Scientist: How does a small helical binder grip a site that spreads exposed aromatic and aliphatic side chains among polar groups, across helices, strands and loops? That is the problem on the catalytic subunit of molybdopterin synthase from Bacteroidota.

The target is: MIDIQILESTLNTQEAIQAVSGVQCGALITFTGTVRDNTTGRKVLRLEYECYQAMALGQMKALAENALGQYNIQHISIHHRMGILIPGDIAVIIAVGSAHRADAFAACQYLIDTLKQTVPIWKKEVFTDGEVWVSAHS

The starting minibinder is: SQEERKKELLKEQRENSELYAQKLKKFGYNNVYESLPELTKEEKEEIADEVIESGLIGVEGMKVLKTLLMRKVVEKLEAAQ

Predicted structure:
Amino acid sequence: MIDIQILESTLNTQEAIQAVSGVQCGALITFTGTVRDNTTGRKVLRLEYECYQAMALGQMKALAENALGQYNIQHISIHHRMGILIPGDIAVIIAVGSAHRADAFAACQYLIDTLKQTVPIWKKEVFTDGEVWVSAHS
Amino acid sequence: SQEERKKELLKEQRENSELYAQKLKKFGYNNVYESLPELTKEEKEEIADEVIESGLIGVEGMKVLKTLLMRKVVEKLEAAQ
Repeated sequence: MIDIQILESTLNTQEAIQAVSGVQCGALITFTGTVRDNTTGRKVLRLEYECYQAMALGQMKALAENALGQYNIQHISIHHRMGILIPGDIAVIIAVGSAHRADAFAACQYLIDTLKQTVPIWKKEVFTDGEVWVSAHS
Repeated sequence: SQEERKKELLKEQRENSELYAQKLKKFGYNNVYESLPELTKEEKEEIADEVIESGLIGVEGMKVLKTLLMRKVVEKLEAAQ
């Protein structure tokens, strides 16, 4: 089962966990990416995330399908937030359900690392003294 | 055909990506992301649609997307000279 969402509203970790839950799963692993209050020593006021939604959804779906074929896992959920986020906000949740925990850990790490390489999401980092556009997960 | 389009875009990325990156650097941009303000929302969407229509996915799709974005920025900056 694959659950992919791109949302402008606040992400909910429990919804992602519930989406990957099941009686066949003995392990649920989640990664939660949050907005930090600094980047390389500069104070971050906010992040503004953008993506090309059709391409981002397609790439996320392909990524999840590859993980299901590569790892012994049952369920994947990927939720990514778009728009304006402030320090402490959740930008991305990845959840994996599997029979055994080693598979879920490996798949979760694969998913977040590969998402950084394959999904066209970028962000404007807004500081007290300027702003810059960067890759969302570089 | 979609397969022919895919081959053309992969060739473009393979042959010209470094050239476009070097040209961006000459205009003061260290990477494509710094140069994104040079493009309109419509221009970026058109380029993303081109990649989608080709059927390219994964790392290849992302590499081609970045190459086409750089190409468009360079084209606009050179035309303004």

Colleague: It has to cover greasy surface without stranding polar groups away from water. Every structure and outcome we discuss is computed, not measured.

Scientist: What does Ala48Leu/Leu65Gln do to the starting design?

Colleague: It is predicted to bind far worse. Originally, binder Ala48 rests against target Tyr52, and Leu65 against target Met55 and Pro120. The variant has no reliable pose. Crowding at 48 or a polar amide on a nonpolar patch could each be responsible.

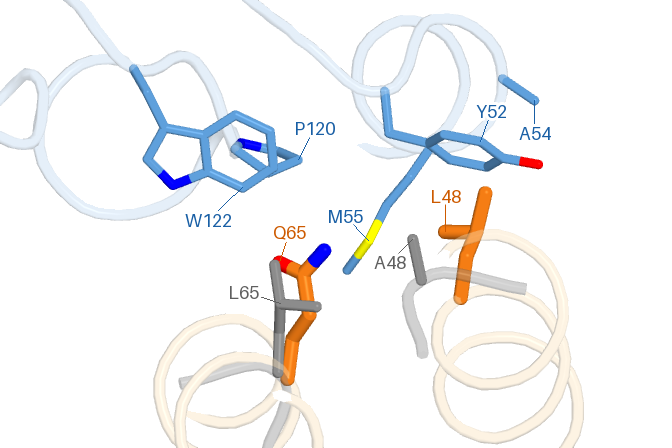
Ala48Leu/Leu65Gln near target Tyr52, Met55 and Pro120, with old side chains gray, new ones orange and target residues blue. Each close-up shows one of several predicted models, with close polar atoms joined by dashes; only those that persist from model to model count as bonds in the text.

Scientist: And Met62Tyr?

Colleague: Predicted binding is about the same. In the binder's fourth helix, methionine lies against target Gln117, Thr118 and Pro120. The ring also reaches Val119, without evident benefit, so the starting design remains the baseline.

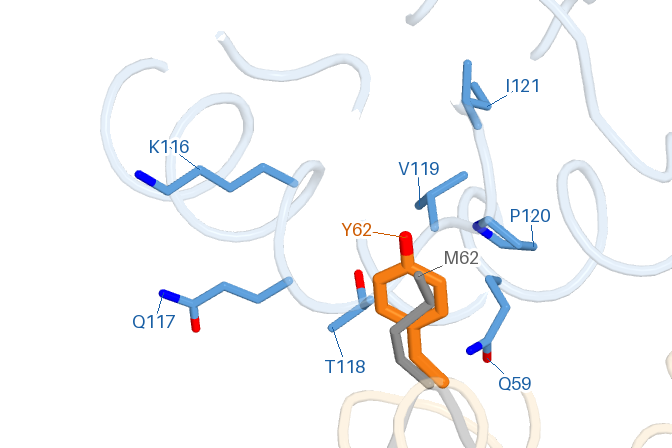
Met62Tyr beside target Gln117, Thr118, Val119 and Pro120.

Scientist: How does Tyr33Lys/Lys44Met fare?

Colleague: It is far inferior by the score. Binder Tyr33, in the second helix, covers target Trp122, Val134 and Ser135, while Lys44, in the third, forms a salt bridge with target Glu50. With both ring and bridge removed, no convincing pose emerges, and the two effects cannot be separated.

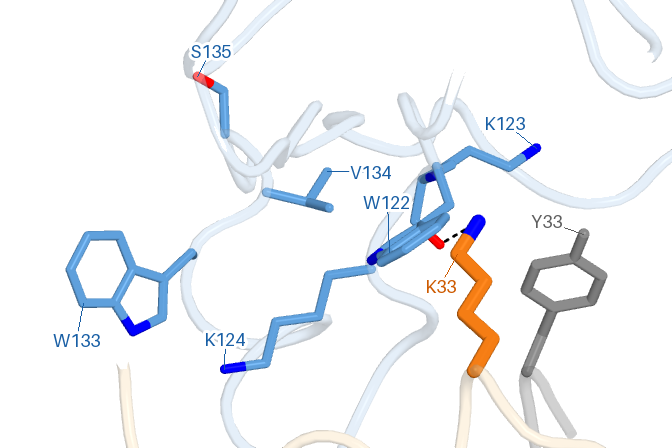
Tyr33Lys near target Trp122, Val134 and Ser135.

Scientist: What about Gly58Leu?

Colleague: This replacement is predicted to strengthen binding. The binder's loop glycine offers only a backbone hydrogen bond to target Gln59. Leucine keeps that bond and adds packing against target Ala62, Leu63 and Thr118, probably burying nonpolar surface that glycine leaves open. This becomes the baseline.

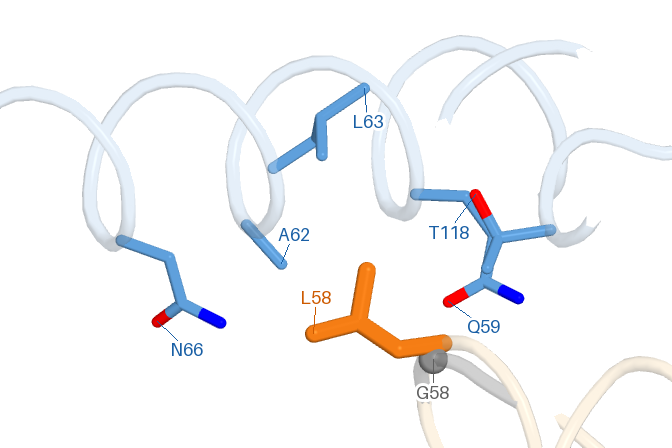
Gly58Leu among target Gln59, Ala62, Leu63 and Thr118.

Scientist: From there, what does Pro37Lys/Leu58Gly give?

Colleague: Predicted binding is weaker. Binder Pro37 touches target Trp133, whereas lysine finds no steady partner. Glycine keeps the bond to Gln59 but gives up the leucine's packing, and binder Met62 loses touch with target Val119. Undoing the previous gain could be explanation enough, so this says little about lysine itself.

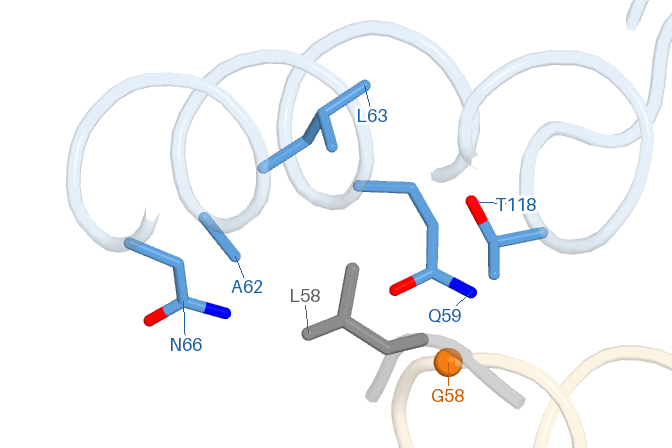
Leu58Gly beside target Gln59, Ala62, Leu63 and Thr118.

Scientist: And Tyr33Leu/Leu36Trp?

Colleague: The pair is predicted to be very harmful. In the baseline, binder Tyr33 spans target Trp122, Trp133, Val134 and Ser135, and Leu36 also leans on Trp122. The variant cannot be placed with confidence. Leucine may cover the strands poorly, or tryptophan may be too bulky at 36.

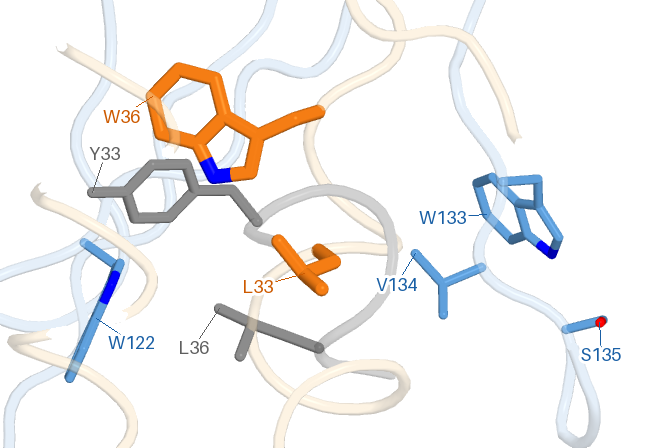
Tyr33Leu/Leu36Trp near target Trp122, Trp133, Val134 and Ser135.

Scientist: What does Met62Tyr do with Leu58 present?

Colleague: It is predicted to be harmless, though no improvement. Methionine here contacts target Thr118, Val119 and Pro120, and tyrosine adds Gln117. Either large side chain seems to cover this stretch adequately, and the baseline keeps methionine.

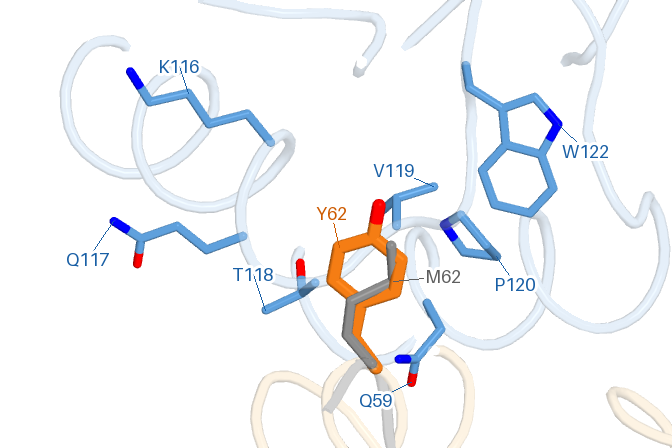
Met62Tyr along the target stretch from Gln117 to Pro120.

Scientist: What happens with Lys44Glu?

Colleague: Predicted binding is much weaker. The binder's lysine pairs with target Glu50, and the glutamate variant has no dependable pose. A likely reason is that, in this setting, attraction turns into repulsion between two carboxylates.

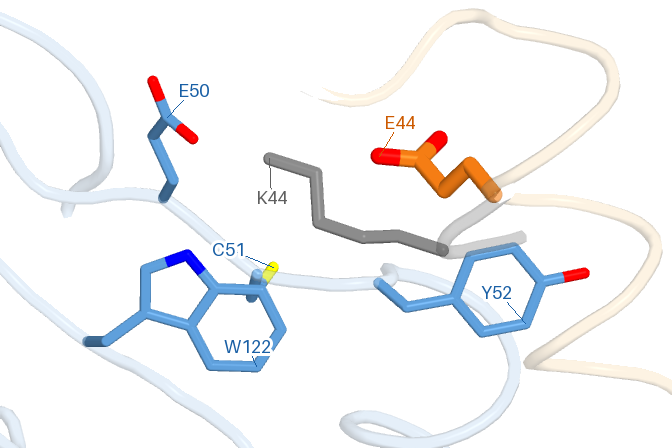
Lys44Glu, laid onto the earlier design's pose, near target Glu50 and Tyr52.

Scientist: And Ile52Met in the binder?

Colleague: By the score, the two are about level. Isoleucine, in the third helix, sits against target Ala54 and Met55. Methionine keeps both and reaches target Tyr52, but its flexibility may offset the extra contact. Isoleucine stays.

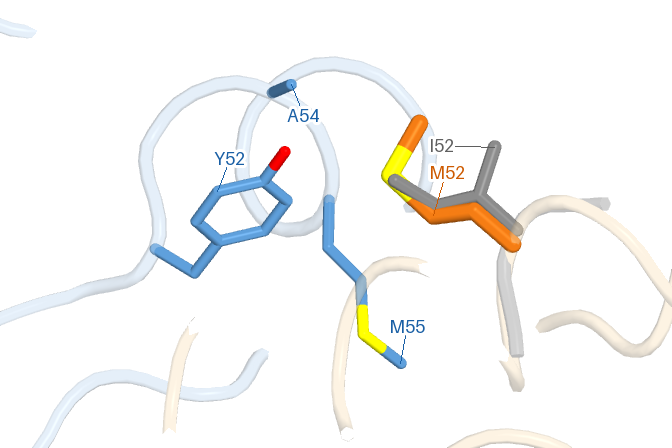
Ile52Met beside target Tyr52, Ala54 and Met55.

Scientist: What about Met62Ala?

Colleague: That design is predicted to bind much worse. Alanine still touches target Thr118 but no longer reaches Val119 or Pro120. A methyl group appears too short to cover this nonpolar loop.

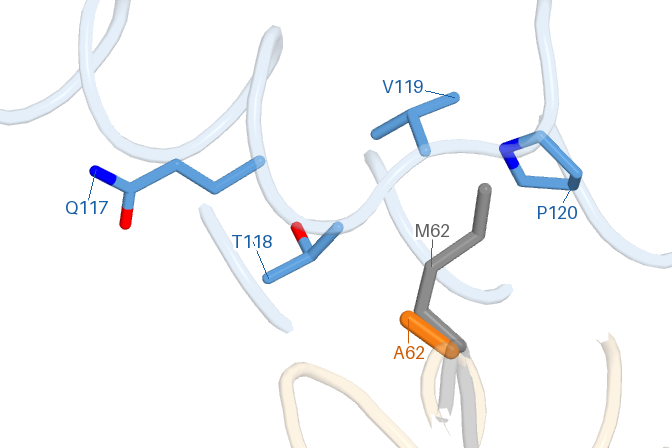
Met62Ala facing target Thr118, Val119 and Pro120.

Scientist: How does Gly61Ala/Met62Tyr compare?

Colleague: It is superior by the score and becomes the baseline. Tyrosine again adds target Gln117, while binder residue 61 only grazes target Met55 and Gln59, before and after. Since tyrosine alone changes little, the gain points to alanine or to the combination. The contacts don't explain it, though alanine generally stabilizes a helix more than glycine does.

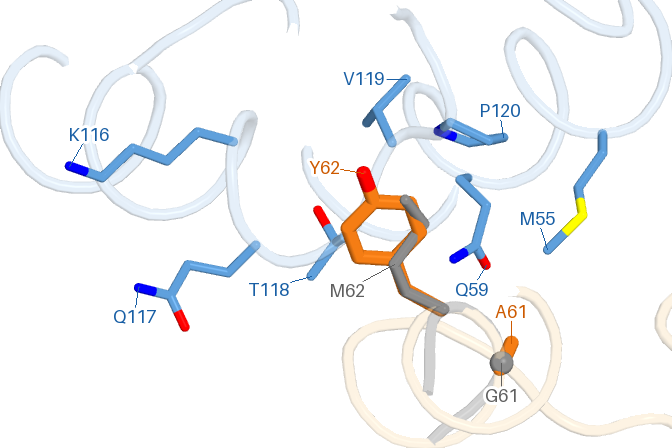
Gly61Ala/Met62Tyr near target Met55, Gln59, Gln117 and Pro120.

Scientist: What does the Leu36Met replacement do?

Colleague: Predicted binding hardly changes. Binder Leu36 touches target Trp122, while methionine makes no lasting contact, which suggests that this packing contributes little. The baseline retains leucine.

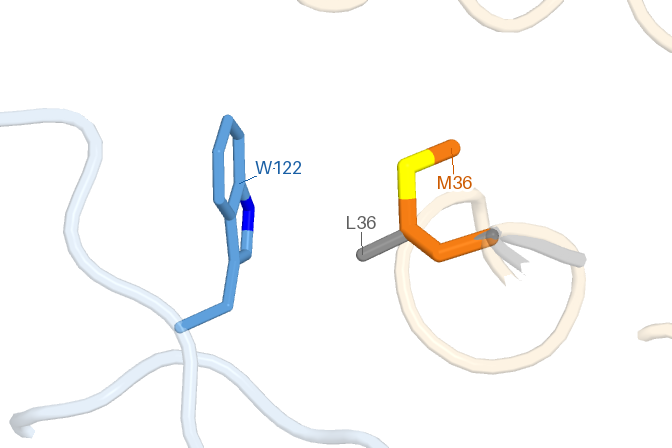
Leu36Met beside target Trp122.

Scientist: And Tyr62Val?

Colleague: It is predicted to weaken binding. Valine holds on to target Thr118 but loses Gln117, Val119 and Pro120, and a new contact between binder Asp49 and target Tyr52 does not make up for it. As with alanine, a hydrophobic side chain without reach seems insufficient.

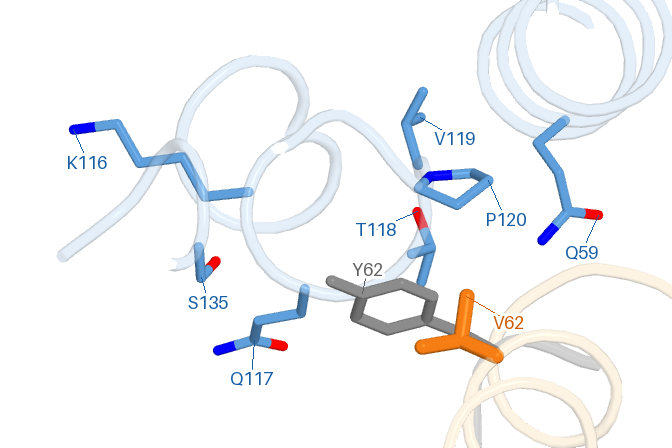
Tyr62Val facing target Gln117, Thr118, Val119 and Pro120.

Scientist: What comes of Tyr33Glu/Leu58Phe?

Colleague: The result is far inferior by the score. Glutamate at 33 still meets target Val134 and Ser135 but loses Trp122 and Trp133. Phenylalanine at 58 keeps the backbone bond and the packing on target Ala62 and Leu63, trading Thr118 for Asn66. I suspect the uncovered tryptophans, but neither replacement is tested alone.

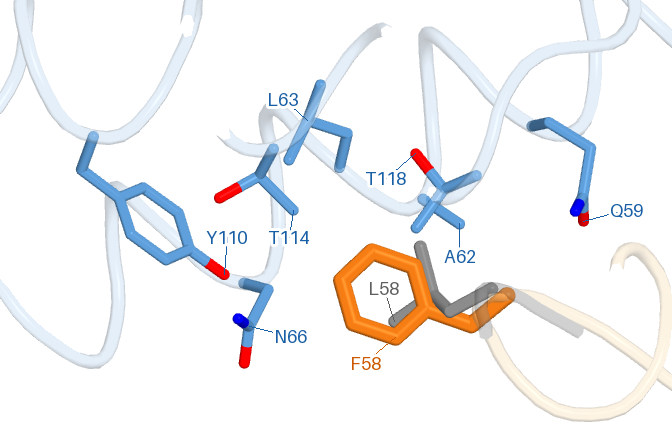
Leu58Phe among target Ala62, Leu63, Asn66 and Thr118.

Scientist: What about Lys41Arg/Lys44Glu?

Colleague: Together they are predicted to bind better, and both enter the baseline. Binder Lys41 has no steady partner, but arginine hydrogen-bonds to the backbone of target Cys51 and lies against target Tyr52. Glu44 gives up the salt bridge to Glu50 and instead hydrogen-bonds to and packs against that tyrosine. Elsewhere, binder Asn31 gains a hydrogen bond to the backbone of target Trp133, binder Leu69 reaches Tyr52, and Pro37 leaves Trp133.

Lys44Glu alone is strongly disfavored at the earlier step, so context matters. Arginine may offset the negative charge, although the baseline now also differs at 61 and 62.

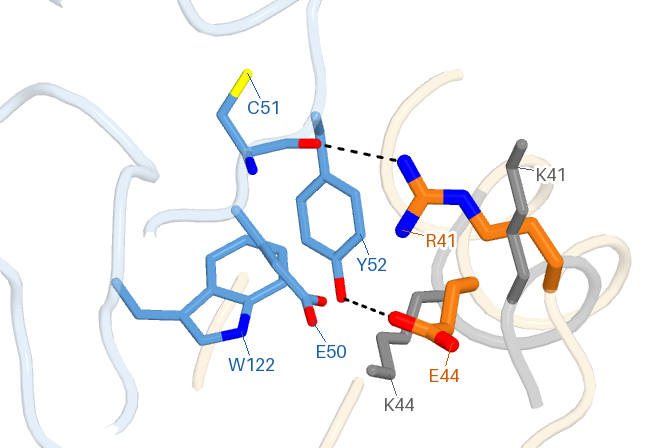
Lys41Arg/Lys44Glu near target Glu50, Cys51 and Tyr52.

Scientist: What does Ile52Met do on this baseline?

Colleague: Predicted binding is again essentially unchanged. Both side chains contact target Ala54 and Met55, though with methionine, binder Val51 slips off Met55. The position seems to accept either shape, and isoleucine remains.

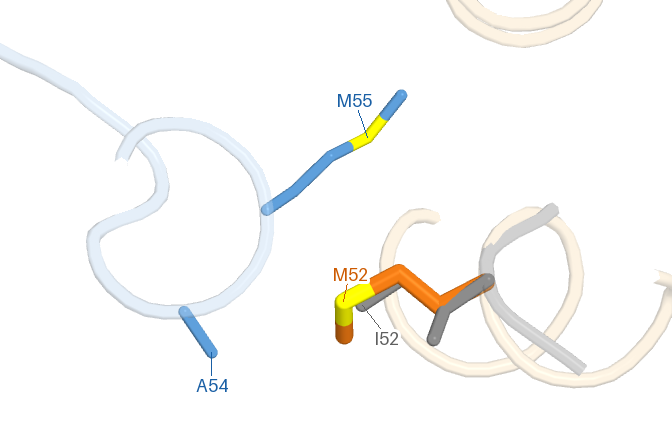
Ile52Met beside target Ala54 and Met55.

Scientist: And Pro37Lys by itself?

Colleague: It is predicted to be helpful and is carried forward. Neither proline nor lysine has a steady target contact here, so contacts don't account for the gain. Lysine may suit the binder's second helix better, since proline lacks a backbone hydrogen-bond donor. Unlike in the earlier paired step, Leu58 stays and there is no Trp133 contact to lose.

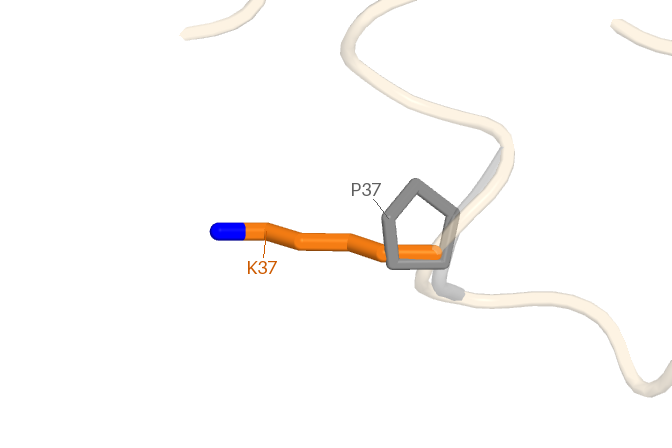
Pro37Lys, with no target residue close enough to be drawn.

Scientist: Which design comes out best overall?

Colleague: The one carrying Pro37Lys/Lys41Arg/Lys44Glu/Gly58Leu/Gly61Ala/Met62Tyr. It is predicted to bind far better than the starting design, with a confidently modelled interface.

Its sequence is: SQEERKKELLKEQRENSELYAQKLKKFGYNNVYESLKELTREEEEEIADEVIESGLILVEAYKVLKTLLMRKVVEKLEAAQ

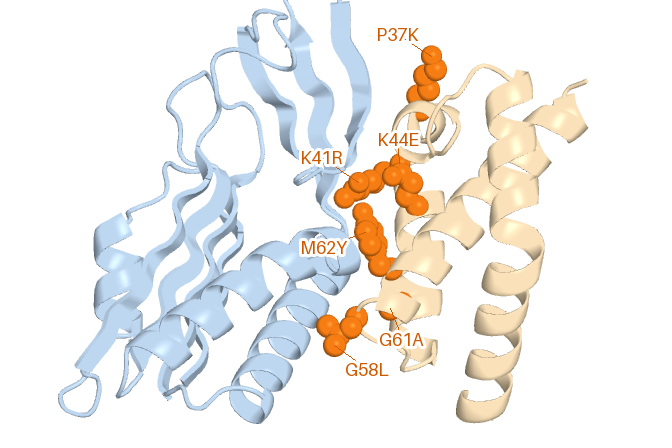
The whole final complex, with the target pale blue, the binder pale orange and side chains that differ from the start as orange spheres.

Scientist: So what does this target want from a binder?

Colleague: The predictions favor broad nonpolar coverage edged with hydrogen bonds. Binder position 58 suits leucine against target Ala62, Leu63 and Thr118, with its backbone bonded to Gln59. Position 62 needs a large side chain that reaches target Pro120, such as methionine or tyrosine, the latter doing best beside Ala61. Tyr33 covers the target's two tryptophans, and every variant lacking it scores far lower, though always with a second replacement.

Around target Tyr52 and Met55, the predictions favor binder Arg41 and Glu44 together, alongside packing from Ala48, Leu65 and Leu69. Positions 36 and 52 tolerate methionine, and lysine is preferred to proline at 37 once that position is out of contact. They argue against glycine at 58, short side chains at 62, glutamate at 44 without its supporting context, and combining a larger residue at 48 with a polar one at 65.